Biochemist: The target is the formate dehydrogenase F4B subunit from Rhizobiaceae: MSTAADIEAYFDLVAAHQRRDPALTPLQAGILSGADLGIATDTRTFARALGIAHALVLRELAALVERDVGIRIIRRDERTMRVFYAFNSDG

The starting binder is this antibody Fv: VH: QVQLQQSGPRLVRPSQTLSLTCAISGDSISSEESTWSWIRQSPSRGLEWLGRTFYDDFWDNDYAVSVKSRITVNPDTSRNQFTLQLNSVTPEDTALYYCARQVSEDIRNAFDYWGQGTLVTVSS VL: QSALTQPASVSGSPGQSITISCTGTSSDIGKYDILTWYQQHPDKAPKVLLYYVSKRASGVSSRFSGSKSGNTASLTISGLQAEDQADYHCSSYSIDSEWVFGGGTKLTVL

Folding the sequences together gives this model.
Amino acid sequence: MSTAADIEAYFDLVAAHQRRDPALTPLQAGILSGADLGIATDTRTFARALGIAHALVLRELAALVERDVGIRIIRRDERTMRVFYAFNSDG
Amino acid sequence: QVQLQQSGPRLVRPSQTLSLTCAISGDSISSEESTWSWIRQSPSRGLEWLGRTFYDDFWDNDYAVSVKSRITVNPDTSRNQFTLQLNSVTPEDTALYYCARQVSEDIRNAFDYWGQGTLVTVSS
Amino acid sequence: QSALTQPASVSGSPGQSITISCTGTSSDIGKYDILTWYQQHPDKAPKVLLYYVSKRASGVSSRFSGSKSGNTASLTISGLQAEDQADYHCSSYSIDSEWVFGGGTKLTVL
């Protein structure tokens, strides 16, 4: 996330996700928004882009998956605990 | 065939930075099958994992919560080695320090090769 | 102060079986099967005995076995031998993205 416009688009989309689904935490909405914008589709890329702990991203993704909001786990890397995911915003 | 050889000072004064190096032979630090950790051992705390570095599309780290604010683990790909820096040490950081390899395939997520250990004393 | 709880010491006679426990929480042992047992002789680095709860590392005797129930893992050594006298450590992965260890158990063979 490298420009002011990119940062603004991300936070605008986070707000939009949270308005549609008020039960989403900001970070959960961030995971969905990052996938929508092509910023990140795995937990370590997302953590790096936001400058936050990977453990926090893992916890929020797990909670998000349990809610069945269109996010799917593609693959887990047992070496790094990196989790790859896809998000289908159609519903 | 994999060997980890440690080096670095054995005596460090309080408030200084503890620095250790682990040289790797028989494997590459850039291996996508392995991660590279520092672990310490003391009578009061037993074994303590401190942190790791690894390559997975980019160089990344994980650090133990207890030392996260003071620790850095860096790769040195040109020398096939990695370092520990622990800032602002106190006597409670006195311990036997190990570097260790962790693998994903053979002994999944276990530390299968360890360095020889470096006893670091933090004292005035 | 260790994240996982082990007895400080256990003892047994040659030929006996002993069990070493390792108790954690729902955030580590109760969450993941990434559970490893290490054997450590004096002045040596730890060596992997068991991984993924119960799988033996290459070259490890079938006298060593492991199990887990809830938040507690167990290492069992059957047919105790003098060479088994060592320290034994358990470790687990934690939801905080770190490895946690037990305090270690000193096994004495009488």

Structural biologist: All the structures and binding outcomes here are computed predictions, not measurements.

Biochemist: Numbering each chain sequentially, the first trial is F to H at heavy position 54. Is that predicted to strengthen the grip?

Structural biologist: No, the predicted grip weakens. Heavy F54, in CDR-H2, rests against the target's R44 and T80. Histidine is smaller and more polar, so it probably covers that surface less well, though the variant cannot be placed reliably. The starting design remains the incumbent, our best so far.

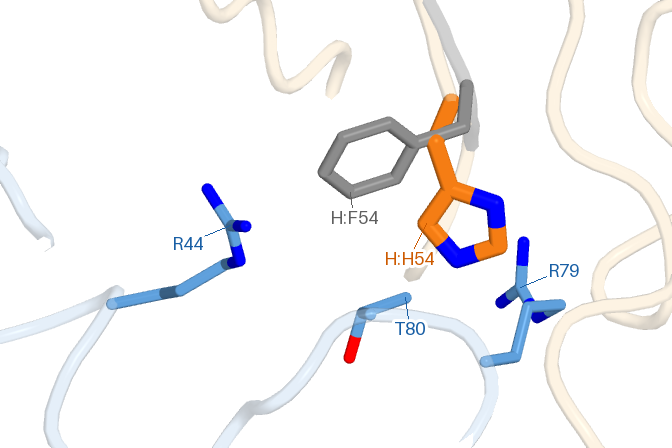
F to H at heavy position 54 is overlaid on the incumbent's pose, with the old side chain gray, the new one orange, and target R44, R79 and T80 blue. Each close-up shows one of several predicted models, with close polar atoms joined by dashes; the description keeps to bonds found in a majority of the models.

Biochemist: Would you expect I to Y at light position 34 to help engage the target?

Structural biologist: Yes, it should help, and this becomes the incumbent. In CDR-L1, isoleucine touches only target M81, whereas tyrosine also reaches E78. The broader ring plausibly accounts for the gain, despite a lost hydrogen bond between heavy D56 and target T80.

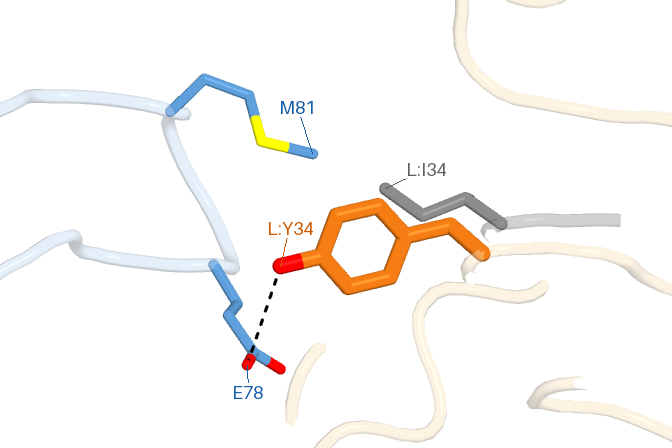
I to Y at light position 34 is shown with target E78 and M81.

Biochemist: How should F to D at heavy position 58 rank against the incumbent?

Structural biologist: Far below it in predicted binding. Heavy F58, in CDR-H2, lies against target R44 and R48. Aspartate complements their charge, but presumably cannot replace the flat face a ring offers arginine. Its own contacts are uncertain.

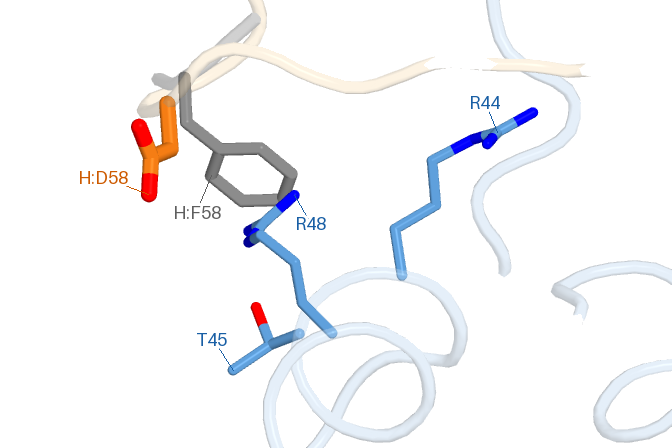
F to D at heavy position 58 is shown with target R44, T45 and R48.

Biochemist: Is D to P at light position 96 predicted to make binding more or less avid?

Structural biologist: Much less avid. Light D96, in CDR-L3, forms a salt bridge with target R59. Proline removes the charge and restricts the backbone. Either could hurt, and there is no dependable structure to help separate them.

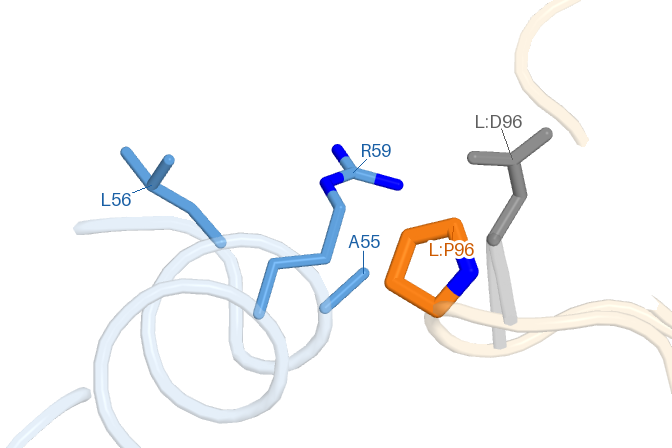
D to P at light position 96 is overlaid on the incumbent's pose, near target A55, L56 and R59.

Biochemist: Would D to W at heavy position 56 tighten the modelled grip?

Structural biologist: No, it loosens it greatly. Although close to the target's like-charged D77, this CDR-H2 aspartate forms salt bridges with R79 and R82 and touches T80. Tryptophan cannot make those bridges and may crowd the site, though where it would settle is unclear.

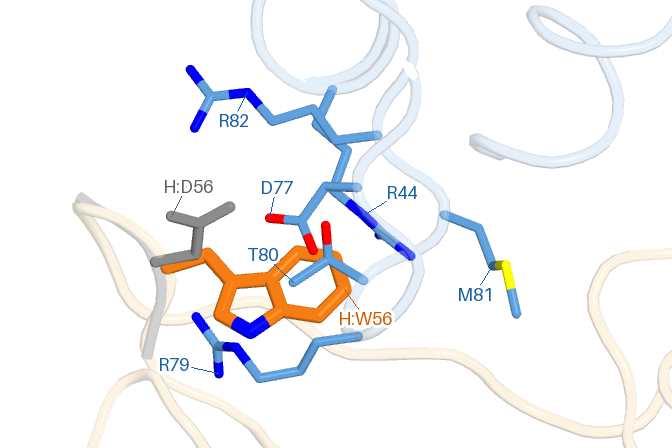
D to W at heavy position 56 is overlaid on the incumbent's pose, among target D77, R79, T80 and R82.

Biochemist: Would you expect S to M at heavy position 31 to aid engagement?

Structural biologist: No, it should hinder it severely. This CDR-H1 serine only grazes target R79, and the variant has no trustworthy placement, so the contacts don't explain so large a loss.

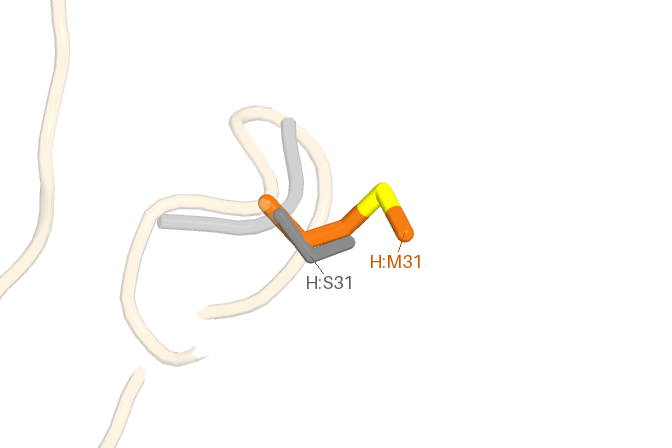
S to M at heavy position 31 is overlaid on the incumbent's pose, with no target residue close enough to draw.

Biochemist: Where does F to W at heavy position 54 rank?

Structural biologist: Far below the incumbent in predicted binding. The new contacts are unresolved, but being aromatic is apparently not enough. The space against target R44 and T80 may fit phenylalanine too closely to admit a double ring.

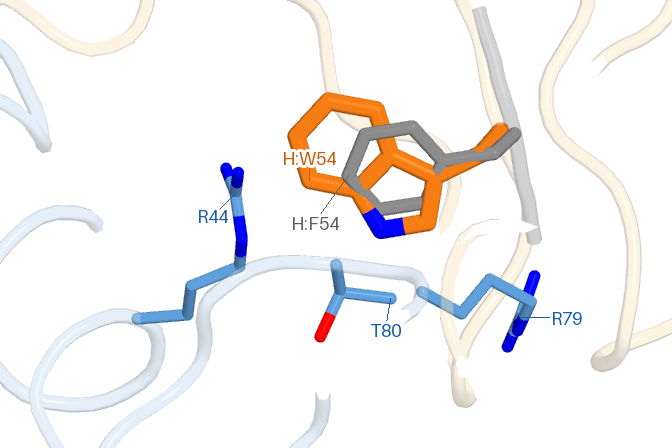
F to W at heavy position 54 is overlaid on the incumbent's pose, beside target R44, R79 and T80.

Biochemist: With F to E at heavy position 58, is binding more or less avid?

Structural biologist: Less avid, by prediction. Glutamate lies along target R48 and forms a salt bridge with it, and heavy D60 gains a bridge to R48 too. But the ring's contact with target R44 disappears, as does a hydrogen bond from heavy W59's backbone to R48. The new charge pairs seem not to repay those losses.

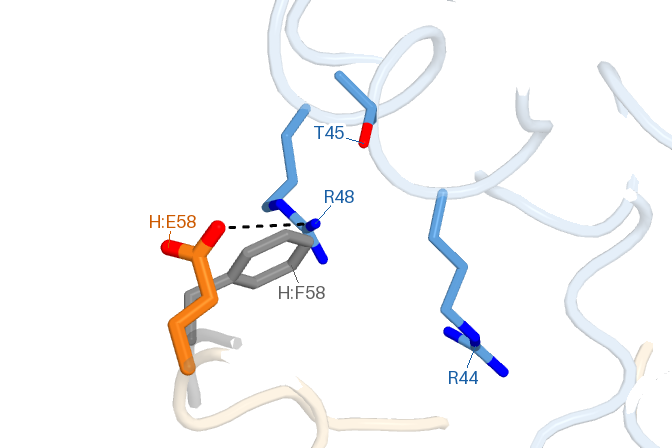
F to E at heavy position 58 is shown with target R44, T45 and R48.

Biochemist: Would F to S at heavy position 58 strengthen the hold?

Structural biologist: No, the predicted hold weakens. Serine hardly reaches target R48 and leaves R44 altogether. Again heavy D60 gains a bridge to R48 while heavy W59 loses its hydrogen bond. All three replacements fare worse, which suggests the ring's packing matters here.

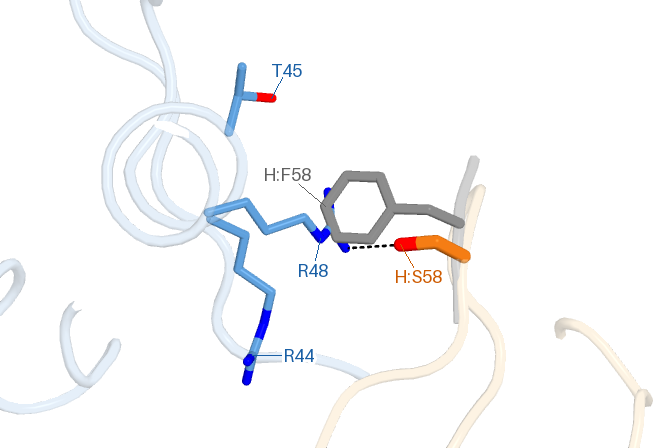
F to S at heavy position 58 is shown with target R44, T45 and R48.

Biochemist: Do you expect Y to F at light position 34 to help?

Structural biologist: No, predicted engagement seems unaffected, so tyrosine stays. Both rings sit against target E78 and M81, suggesting that the earlier gain comes from the ring more than the hydroxyl.

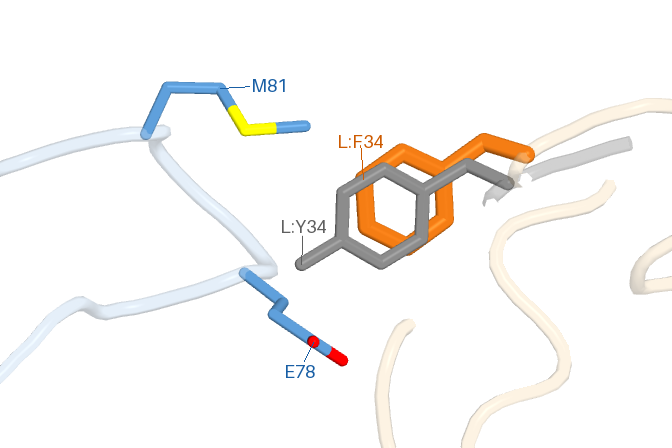
Y to F at light position 34 is shown with target E78 and M81.

Biochemist: How does S to E at light position 97 rank against the incumbent?

Structural biologist: Above it in predicted binding, so the swap is kept. This CDR-L3 serine contacts only target A55. Glutamate retains that contact, forms a salt bridge with R44, lies against H54, and hydrogen-bonds to H54 and the backbone of A55. Its length and charge seem well suited to these target groups.

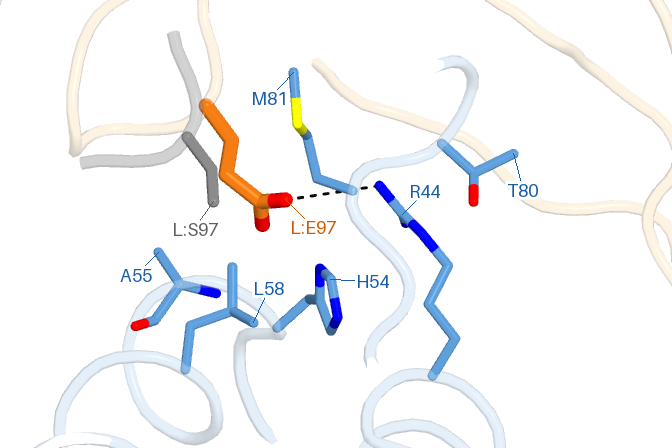
S to E at light position 97 is shown with target R44, H54, A55 and L58.

Biochemist: Does E to K at heavy position 33 give more or less avid binding?

Structural biologist: More avid in the prediction, making this the incumbent. Either side chain at this CDR-H1 position merely brushes target R79. Elsewhere, light E97 gains contact with target L58, but the contacts don't clearly explain the improvement.

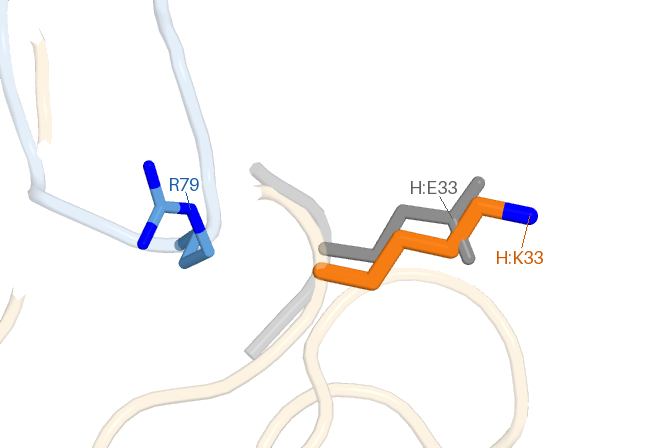
E to K at heavy position 33 is shown with target R79.

Biochemist: On this incumbent, would D to W at heavy position 56 strengthen the grip?

Structural biologist: No, the predicted grip is again far weaker, with no reliable arrangement of the complex. The swap gives up aspartate's bridges to target R79 and R82 and its hydrogen bond to T80, which is present again in this incumbent. The gains elsewhere apparently cannot compensate.

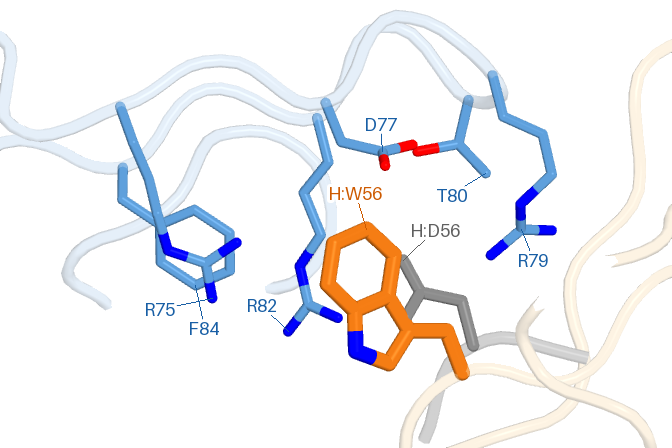
D to W at heavy position 56 is shown with target D77, R79, T80 and R82.

Biochemist: Would you expect F to D at heavy position 54 to help engagement?

Structural biologist: No, it should hinder it greatly. Aspartate's placement is uncertain, but any attraction to target R44 probably falls short of replacing the ring's packing against R44 and T80.

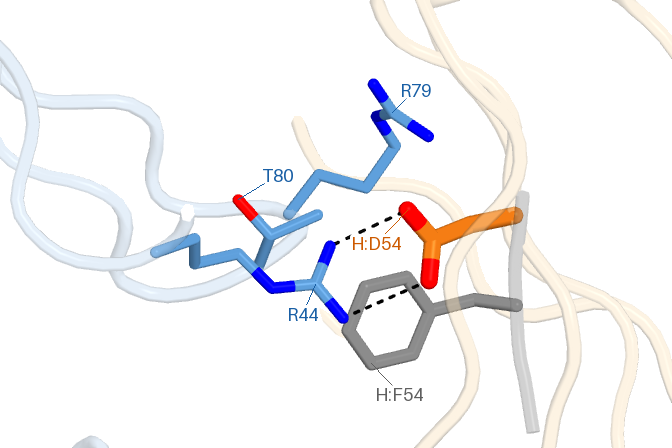
F to D at heavy position 54 is shown with target R44, R79 and T80.

Biochemist: How should F to E at heavy position 54 rank?

Structural biologist: Far below the incumbent in computed binding, also without a dependable structure. A longer acid is no rescue. Together with histidine, tryptophan and aspartate, it suggests that the surface at target R44 and T80 prefers a nonpolar ring of phenylalanine's size.

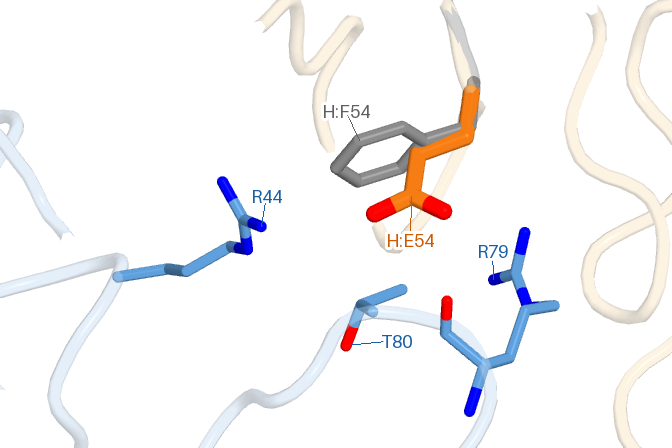
F to E at heavy position 54 is overlaid on the incumbent's pose, beside target R44, R79 and T80.

Biochemist: Is binding more or less avid with Y to F at light position 93?

Structural biologist: About equally avid, as predicted, so the incumbent stands. Either ring at this CDR-L3 position leans on target M81, and the hydroxyl seems to add little.

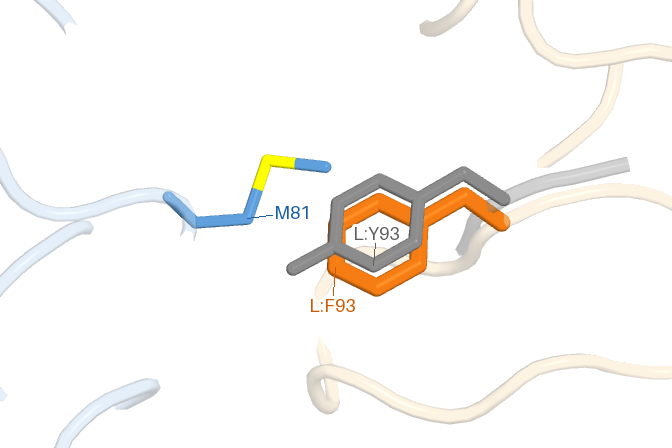
Y to F at light position 93 is shown with target M81.

Biochemist: Which design is best overall?

Structural biologist: The one combining I to Y at light position 34, S to E at light position 97 and E to K at heavy position 33. Its predicted binding is far better than the start's, and its interface is modelled with confidence. Its sequence is: VH: QVQLQQSGPRLVRPSQTLSLTCAISGDSISSEKSTWSWIRQSPSRGLEWLGRTFYDDFWDNDYAVSVKSRITVNPDTSRNQFTLQLNSVTPEDTALYYCARQVSEDIRNAFDYWGQGTLVTVSS VL: QSALTQPASVSGSPGQSITISCTGTSSDIGKYDYLTWYQQHPDKAPKVLLYYVSKRASGVSSRFSGSKSGNTASLTISGLQAEDQADYHCSSYSIDEEWVFGGGTKLTVL

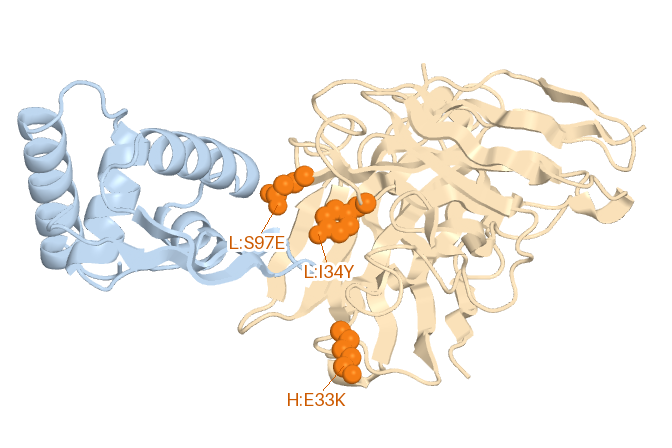
The whole final complex shows the target in pale blue and the binder in pale orange, with side chains that differ from the start as orange spheres.

Biochemist: What does this target want from a binder?

Structural biologist: The predictions favor well-placed acids and rings against an arginine-rich surface. The acids include heavy D56 for target R79 and R82, light D96 for R59, and light E97 for R44 and H54. Phenylalanine is favored at heavy positions 54 and 58, around target R44, while tyrosine or phenylalanine serves at light positions 34 and 93, against target M81. Lysine is preferred to glutamate at heavy position 33, for unclear reasons.

The model also shows salt bridges from heavy D57 to target R82, heavy D60 and D62 to R44, and heavy R108 to E78, plus heavy backbone hydrogen bonds to R79, though no trial tests these.

The predictions argue against proline at light position 96, methionine at heavy position 31, and tryptophan at heavy position 54 or 56. They also disfavor trading heavy F54 or F58 for a smaller polar residue or an acid, even with a target arginine alongside.